# Designing a nanobody against single-stranded DNA-binding protein

This site on single-stranded DNA-binding protein poses a mixed chemical problem. A helical stretch sets positively charged side chains beside nonpolar and aromatic ones, while a nearby strand runs into a glycine-rich loop that offers little besides backbone. A binder has to accommodate both surfaces at once.

Target sequence: MKTITVAGNIGKDAVTRTTQGGDKVTSWTVAVEERAGQEKRTIWFDCSLWGKRGEALAQYLTKGGRVAVSGDLSTREHEGRTYLTVRADQVTLLGGSQQTGGARASGAPAGGAPSNAPTFDDDIPFAPCVML

Starting nanobody: QVKLQESGGGLVQPGGSLRLSCASSVPISRFTIMGWYRQAPGKQRELVAGIPQAGATVYADSVKGRFTISRDDAKNTVFLQMNSLTTEDTAVYYCNALRLLGDDVYDYWGQGTQVTVSS

A model of the two together, with the target as the first chain:
């Protein structure tokens, strides 16, 4: 069992789709900044929330918003790249554009501070993990 | 049974303000998110603002800086303060409550309150 909790910024608006099996899955990305020595890195997590819960929350999972996600951590390989995936069990909205203190919205771009940090794209294939 | 009742709608001139209320028949602490949606004639219903039980509020881009959602758990009520109204804000405003229980989703709607912005 692999359980992770991450908190970060949503990279793109969440999208709900129906799999070939008829199941609903809602997907979004979360950017988490970390320091590695003297460098800053953005770690991207491909998050999914299955079923009606994901569909109901999708309108609240918008680009630039802040979110905490806990769930099952896994990896997915595609074209020689490794993607970190989280099948969400719990999602908590942390806020975004309506911050009273303004600490997260200090003018830095959502999803990372360095301009050389990778930005996740909708064109990157994301296959939901079929669990259970 | 959960019932949501909106109030505070009406006719207001451009630039004016209204405060909508949504009273719940049950404690609002039981809902994962409460929010306001609106539907203008001939358009799809859209999210205006959401207030989760835990976490920060969410707003549609079209209302940011003008609208404020808030809650009073003691009164089982969610509010929408609407300032600097324009004719584009004319719509029926619906209160919504969402409760997530395991894999189950419970979605509750009020009957709506009309907001008309007209000179």
């Amino acid at each position: 069992m692999k359980t992770i909790t991450v908190a970060g910024n949503i990279g793109k608006d969440a999208v709900t789709r129906t799999t070939q099996g008829g199941d609903k899955v809602t997907s979004w990305t979360v950017a988490v900044e970390e320091r590695a020595g003297q460098e800053k890195r953005t770690i991207w997590f491909d998050c999914s929330l299955w079923g009606k819960r994901g569909e109901a929350l999708a309108q609240y999972l918008t680009k630039g918003g802040r979110v905490a996600v806990s769930g099952d951590l896994s990896t997915r390989e595609h074209e020689g790249r490794t993607y970190l995936t989280v099948r969400a069990d719990q999602v908590t909205l942390l806020g975004g554009s309506q911050q009273t203190g303004g600490a997260r919205a200090s003018g830095a771009p959502a999803g990372g501070a360095p301009s050389n940090a990778p930005t996740f794209d909708d064109d990157i294939p994301f296959a939901p993990c079929v669990m259970l | 049974q959960v019932k949501l009742q909106e109030s505070g709608g009406g006719l207001v001139q451009p630039g004016g303000s209204l405060r909508l209320s949504c009273a719940s028949s049950v404690p609002i602490s039981r809902f994962t998110i409460m929010g306001w949606y609106r539907q203008a004639p001939g358009k799809q219903r859209e999210l205006v603002a959401g207030i989760p039980q835990a976490g920060a509020t969410v707003y549609a881009d079209s209302v940011k800086g003008r609208f404020t959602i808030s809650r009073d758990d003691a009164k089982n009520t969610v509010f929408l303060q609407m300032n600097s109204l324009t004719t584009e804000d004319t719509a029926v405003y619906y209160c919504n409550a969402l409760r997530l229980l395991g894999d189950d989703v419970y979605d509750y709607w009020g009957q709506g309150t009309q907001v008309t912005v007209s000179s």

Every structure here, and every gain, loss or neutral effect, is a computational estimate rather than a measurement. Residues are numbered sequentially along each chain, not by an antibody scheme. Each candidate carries mutations in the parent sequence, the best nanobody so far, and these are dropped unless it improves on that parent.

## Tyrosine 59 to leucine, leucine 98 to isoleucine, valine 105 to isoleucine

In the binder's CDR3, Leu98 rests against target Ala56, and Val105 against target Lys52 and Arg53. Tyr59 in CDR2 has no steady partner. The three mutations, applied together, yield a looser predicted binder.

No reliable pose emerges. The isoleucines may fit the helix poorly, but their effects cannot be separated from the loss of the tyrosine.

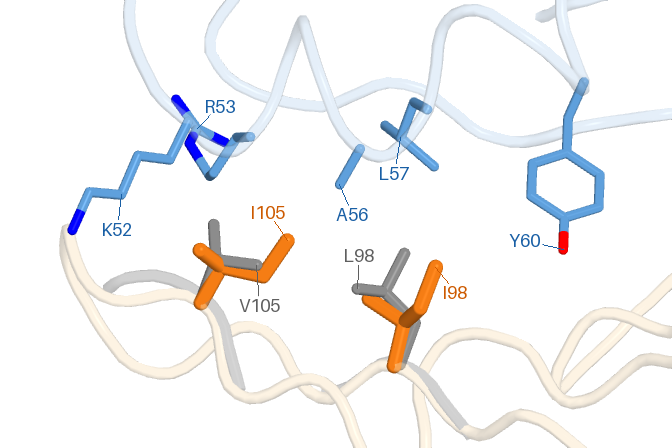
Valine 105 and leucine 98 to isoleucine, overlaid on the parent pose, with old side chains gray, new ones orange and target Lys52, Arg53, Ala56, Leu57 and Tyr60 blue. Throughout, dashed lines are the polar contacts of just the one model drawn; the description keeps to bonds found in a majority of the models.

## Isoleucine 33 to leucine, proline 52 to leucine, leucine 100 to valine

Binder Ile33, Pro52 and Leu100, one from each CDR, contact target Tyr60, Leu93 and Leu57 respectively. Weaker binding is computed for this set.

The candidate cannot be placed with confidence. All three positions stay nonpolar, which suggests that shape matters as well as hydrophobicity at one or more of them.

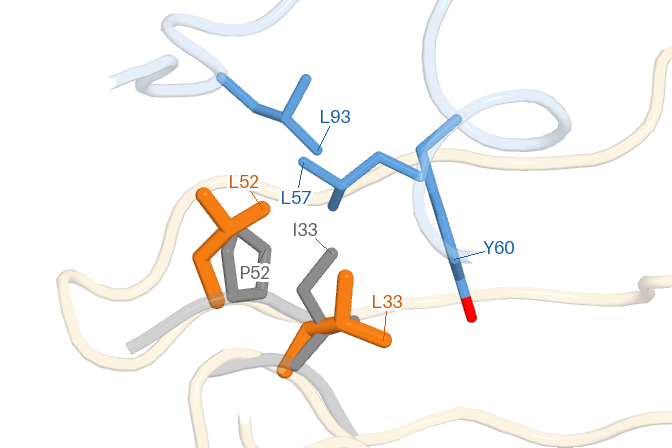
Isoleucine 33 and proline 52 to leucine, overlaid on the parent pose near target Leu57, Tyr60 and Leu93.

## Alanine 54 to isoleucine, alanine 56 to glycine, threonine 57 to serine

In CDR2, Ala54 grazes target Leu93, Ala56 shares a backbone hydrogen bond with that leucine, and Thr57 brushes target Gly95. With these mutations, the modelled nanobody appears to bind more tightly, and it becomes the parent sequence.

The pose shifts, and binder Ser57 forms a backbone hydrogen bond with target Gly96. Binder Ile54 lightly contacts target Thr92 and Leu93, while Gly56 skims the target from Leu93 to Gly95. Glycine may let the loop settle along the target backbone, although its contribution is not isolated.

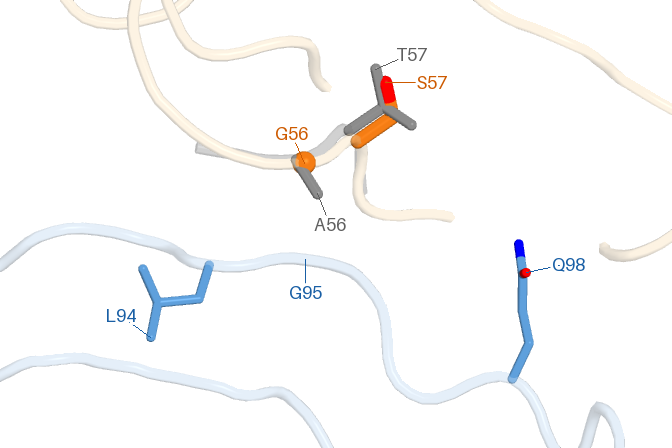
Alanine 56 to glycine and threonine 57 to serine, with target Leu94, Gly95 and Gln98.

## Glycine 56 to leucine

Binder Gly56 makes only glancing contact with target Leu93, Leu94 and Gly95. Leucine here yields a binder predicted to hold the target more loosely.

The new residue lies against target Leu94 and Gly95 and makes a backbone hydrogen bond with Leu93, but the pose moves. Making room for the side chain may cost more than these contacts return.

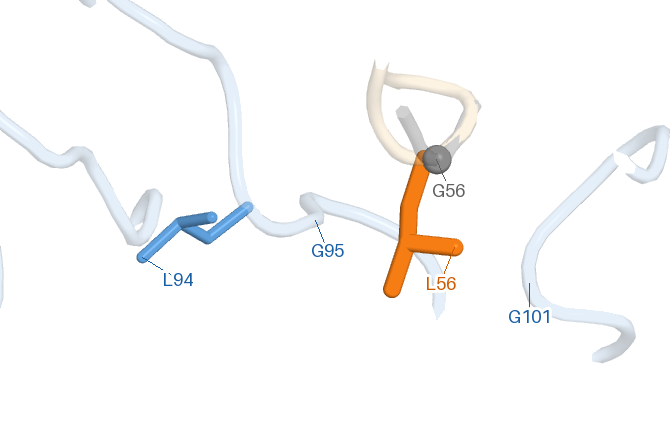
Glycine 56 to leucine near target Leu94, Gly95 and Gly101, with the parent overlaid on the new pose.

## Serine 57 to alanine

Binder Ser57 is hydrogen-bonded to target Gly96, backbone to backbone. Computed binding is essentially unaltered with alanine, so serine stays.

Ala57 only brushes target Gly95 and Gly96. Neither the hydroxyl nor that hydrogen bond seems essential.

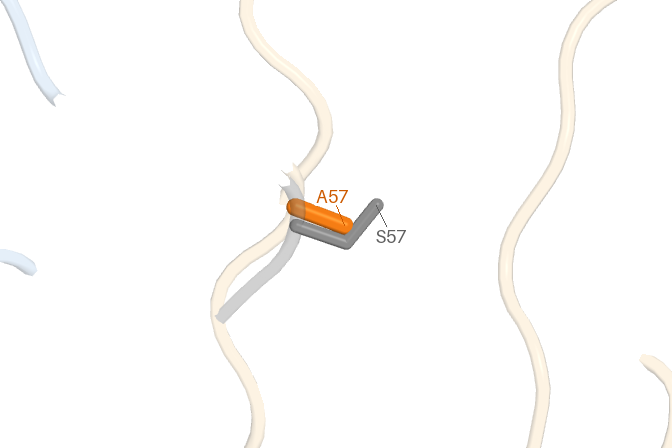
Serine 57 to alanine, with no target residue close enough to be drawn.

## Glycine 56 to isoleucine

This mutation puts a branched side chain where the binder's glycine skims target Leu93 to Gly95. With it, the modelled nanobody appears to bind less tightly.

Isoleucine behaves like leucine, bonding to the backbone of target Leu93 and pressing on Leu94 and Gly95 in a shifted pose. Two differently branched residues giving the same result point to bulk as the likely problem.

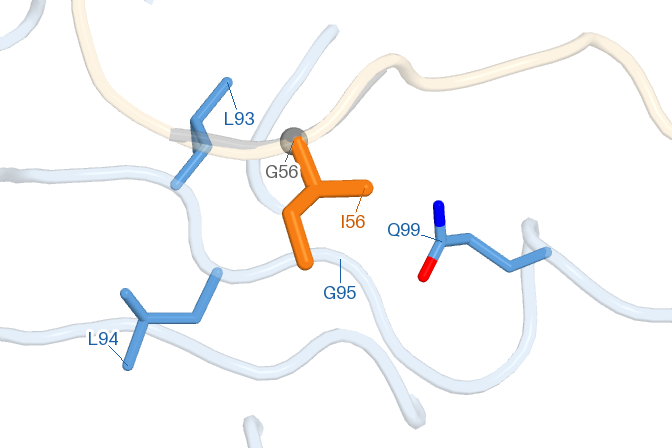
Glycine 56 to isoleucine near target Leu93, Leu94, Gly95 and Gln99, with the parent overlaid on the new pose.

## Isoleucine 33 to lysine, glycine 56 to phenylalanine, leucine 98 to aspartate

Binder Ile33 and Leu98 cover target Tyr60 and Ala56 respectively, and binder Gly56 lies beside target Leu93 to Gly95. These mutations yield a far looser predicted binder.

There is no dependable pose. Burying charges against nonpolar surface means stripping away their water, which plausibly adds to the cost of bulk at position 56.

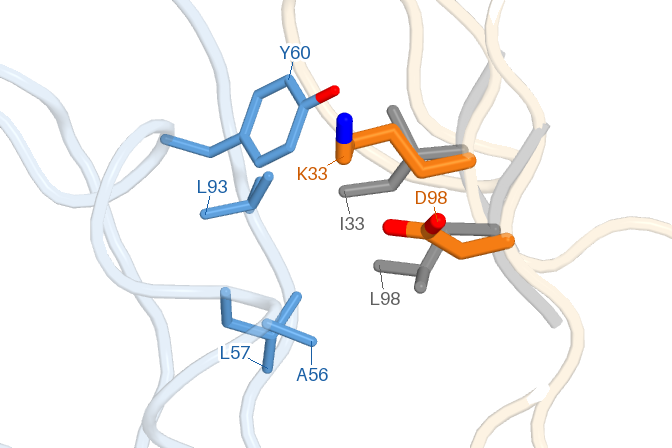
Isoleucine 33 to lysine and leucine 98 to aspartate, overlaid on the parent pose near target Ala56, Leu57, Tyr60 and Leu93.

## Isoleucine 54 to threonine, glycine 56 to proline, tyrosine 59 to phenylalanine

Binder Ile54 and Gly56 lightly contact the target between Thr92 and Gly95, while binder Tyr59 has no lasting contact. The computed result is weaker binding.

The placement is uncertain. Proline restricts the backbone and lacks an amide hydrogen, so it may suit a position beside a strand poorly, though the other mutations could contribute.

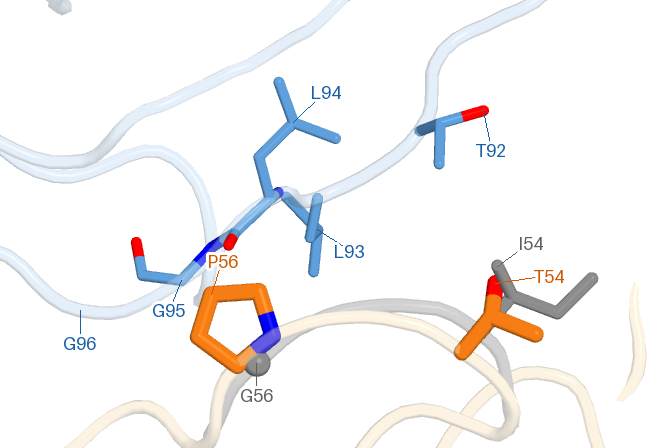
Glycine 56 to proline and isoleucine 54 to threonine, overlaid on the parent pose along target Thr92 to Gly96.

## Isoleucine 33 to glutamate, glycine 55 to tryptophan, serine 57 to leucine

Binder Ile33 sits on target Tyr60, Gly55 grazes target Leu93, and Ser57 bonds to the backbone of target Gly96. With all three replaced, the modelled nanobody appears to bind far less tightly.

No trustworthy pose is found. A charge beside the target's aromatic ring and crowding in CDR2 are both plausible causes.

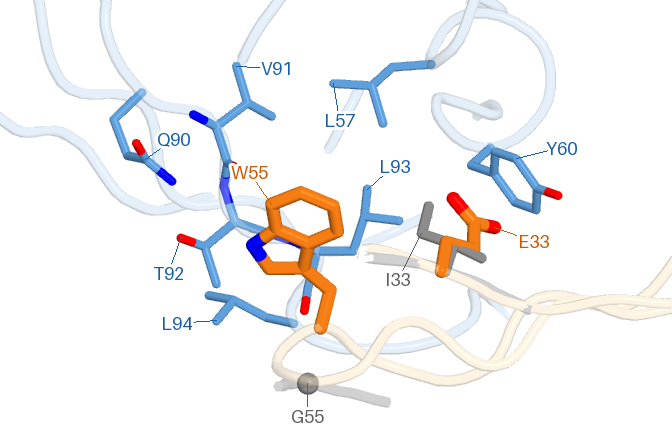
Glycine 55 to tryptophan and isoleucine 33 to glutamate, overlaid on the parent pose near target Leu57, Tyr60 and Gln90 to Leu94.

## Proline 52 to alanine, glycine 56 to aspartate, tyrosine 59 to valine

In this parent, binder Pro52 just reaches target Leu93, Gly56 skims target Leu93 to Gly95, and Tyr59 has no steady partner. Mutating them yields a binder expected to be looser.

Its contacts cannot be assigned reliably. Aspartate would find no positive partner on this stretch of the target, and losing proline may relax the loop.

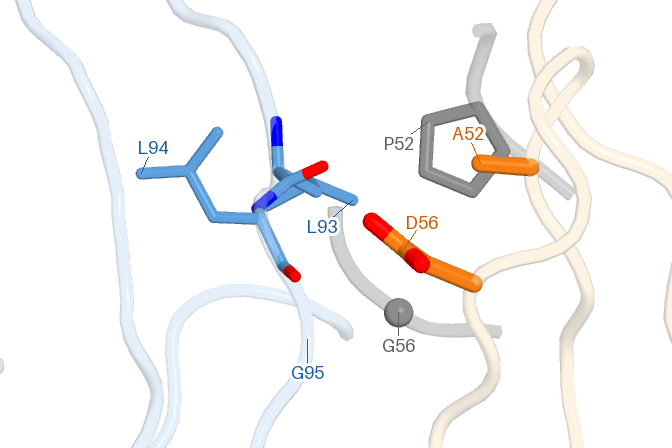
Glycine 56 to aspartate and proline 52 to alanine, with target Leu93, Leu94 and Gly95.

## Serine 29 to threonine, isoleucine 54 to alanine, leucine 101 to glutamate

Of these binder residues, only Ile54 keeps any contact, a faint one with target Thr92 and Leu93. Binding is computed to be about the same, and the parent sequence is retained.

Binder Thr29 and Glu101 make no steady contacts, Ala54 brushes target Leu93 and Leu94, and Pro52 settles onto target Leu93. This suggests that isoleucine is not essential to the earlier CDR2 gain.

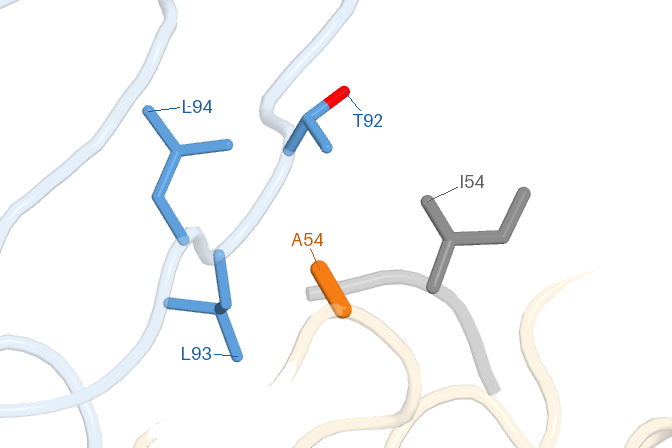
Isoleucine 54 to alanine, with target Thr92, Leu93 and Leu94.

## Valine 105 to tyrosine

Binder Val105 nestles against target Lys52, Arg53 and Ala56. With tyrosine, the modelled nanobody appears to bind less tightly.

In a shifted pose, Tyr105 keeps target Lys52 and Ala56 but loses Arg53. Binder Asp104 gains a salt bridge to target Lys52, and binder Asp61 meets target Gln99, yet these do not compensate. The ring is probably too large for the space that valine fills.

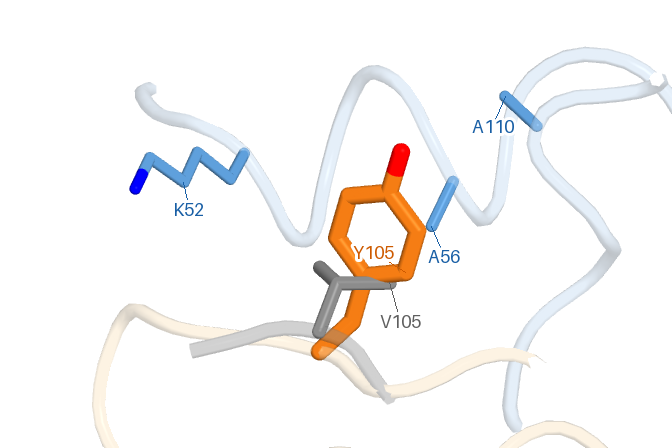
Valine 105 to tyrosine near target Lys52, Ala56 and Ala110, with the parent overlaid on the new pose.

## Leucine 100 to phenylalanine

Leu100 in CDR3 leans on target Leu57. Phenylalanine here yields a far tighter predicted binder, which becomes the parent sequence.

The ring spans target Arg53, Ala56 and Leu57. Its broad face likely covers the helix's nonpolar surface, including the arginine's hydrocarbon stem, better than leucine can. The gain comes despite losing a hydrogen bond from framework Tyr37 to target Tyr60.

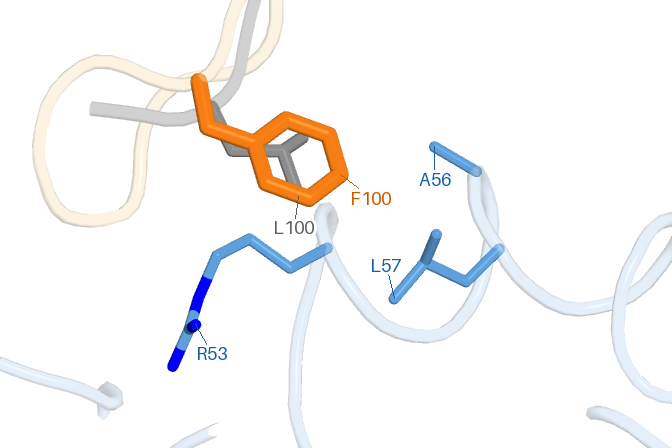
Leucine 100 to phenylalanine, with target Arg53, Ala56 and Leu57.

## Glycine 50 to aspartate, aspartate 103 to tyrosine, aspartate 104 to serine

Binder Gly50 grazes target Tyr60. In CDR3, Asp103 just reaches target Lys52 and Arg53, and Asp104 the lysine alone. Much weaker binding is computed for this combination.

The pose is unresolved. Removing two negative charges near the basic patch may forfeit attraction, while a new aspartate could crowd target Tyr60.

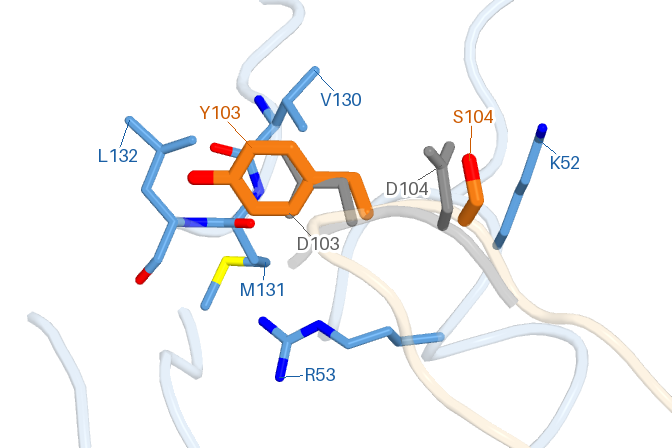
Aspartate 103 to tyrosine and aspartate 104 to serine, overlaid on the parent pose near target Lys52, Arg53 and Val130 to Leu132.

## Aspartate 104 to tryptophan

Binder Asp104 makes marginal contact with target Lys52. With tryptophan, the modelled nanobody appears to hold the target less tightly.

It adopts a different pose, with Trp104 on target Ala117 and Pro118. The mutation removes a charge complementary to the lysine, and the large ring may favor nonpolar surface elsewhere.

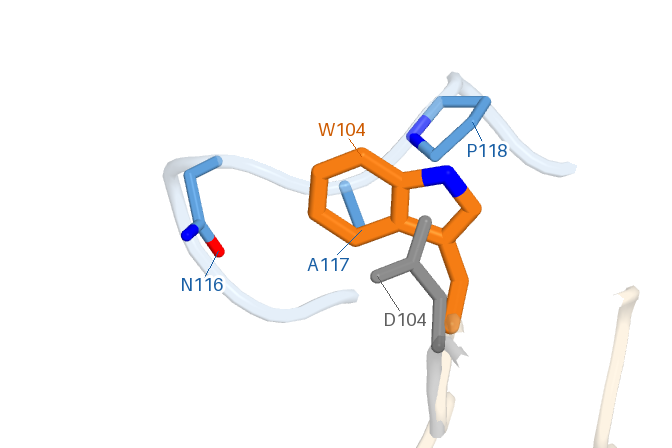
Aspartate 104 to tryptophan near target Asn116, Ala117 and Pro118, with the parent overlaid on the new pose.

## Glycine 56 to tyrosine, phenylalanine 100 to leucine, aspartate 103 to tyrosine

In the current parent, binder Gly56 makes a backbone hydrogen bond with target Leu93, Phe100 covers the target helix, and Asp103 brushes target Lys52 and Arg53. These mutations yield a far looser predicted binder.

The pose shifts. Tyr56 meets target Gly65 and Gly96, Leu100 retains only target Leu57, and Tyr103 contacts target Arg53 and hydrogen-bonds to target Asp89. Binder Ser57, Val58 and Val105 lose their respective contacts with target Gly96, Leu93 and Ala56. Given the single mutations, both the lost ring at 100 and bulk at 56 probably contribute.

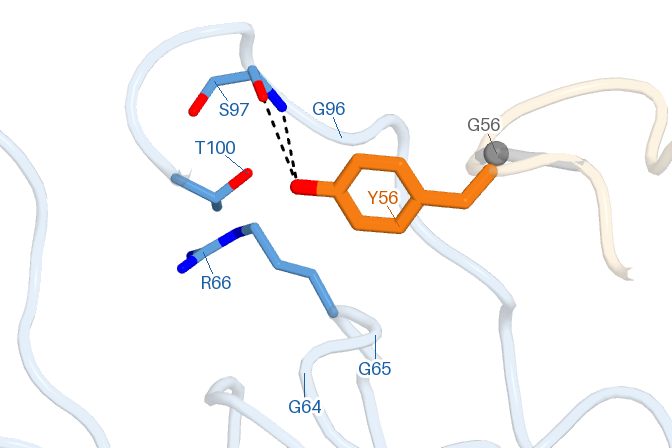
Glycine 56 to tyrosine near target Gly65, Arg66, Gly96 and Ser97, with the parent overlaid on the new pose.

## Glutamine 53 to arginine, serine 57 to proline, aspartate 107 to serine

Binder Gln53 in CDR2 and Asp107 in CDR3 have no steady partners, while Ser57 bonds to the backbone of target Gly96. With these mutations, the modelled nanobody appears to bind more tightly, and all three are kept.

Binder Arg53 and Ser107 also lack steady contacts, and Pro57 gives up the hydrogen bond, only brushing target Gly95 and Gly96. The pose shifts, and framework Tyr37 gains a hydrogen bond to target Gln59. Proline may stiffen the loop usefully, but the contacts do not clearly explain the gain.

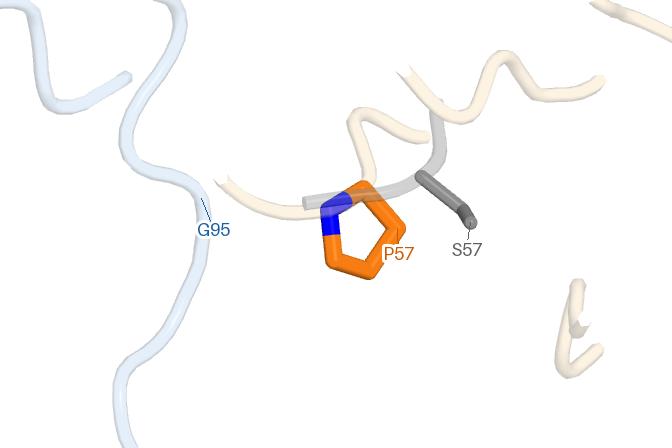
Serine 57 to proline, with target Gly95.

## The resulting design and what the target favors

This last candidate is the best overall and is predicted to bind far better than the starting nanobody. It carries Arg53, Ile54, Gly56, Pro57, Phe100 and Ser107.

Final sequence: QVKLQESGGGLVQPGGSLRLSCASSVPISRFTIMGWYRQAPGKQRELVAGIPRIGGPVYADSVKGRFTISRDDAKNTVFLQMNSLTTEDTAVYYCNALRFLGDDVYSYWGQGTQVTVSS

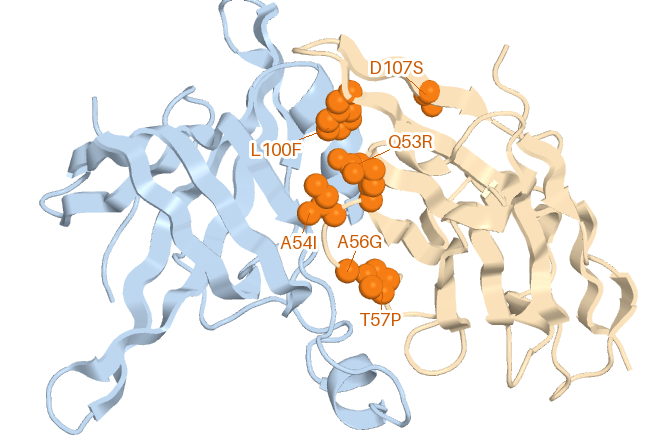
The final complex, with the target pale blue, the binder pale orange and side chains that differ from the start as orange spheres.

The final interface is modelled with confidence. On the helix, the predictions favor an aromatic ring at binder position 100, covering target Arg53, Ala56 and Leu57, and a compact valine at 105. They also favor an acid at 104, where aspartate forms a salt bridge with target Lys52. Nonpolar binder residues Ile33, Leu47 and Val58 gather around target Tyr60, while framework Tyr37 hydrogen-bonds to target Gln59.

Along the strand, the predictions favor glycine at binder position 56, bonded through its backbone to target Leu93. Positions 54 and 57 seem more tolerant. They disfavor bulk at 56 and large rings at 104 or 105, even when these add contacts. Charges at binder positions 33, 50 and 98 also look best avoided, although that evidence comes only from combined mutations.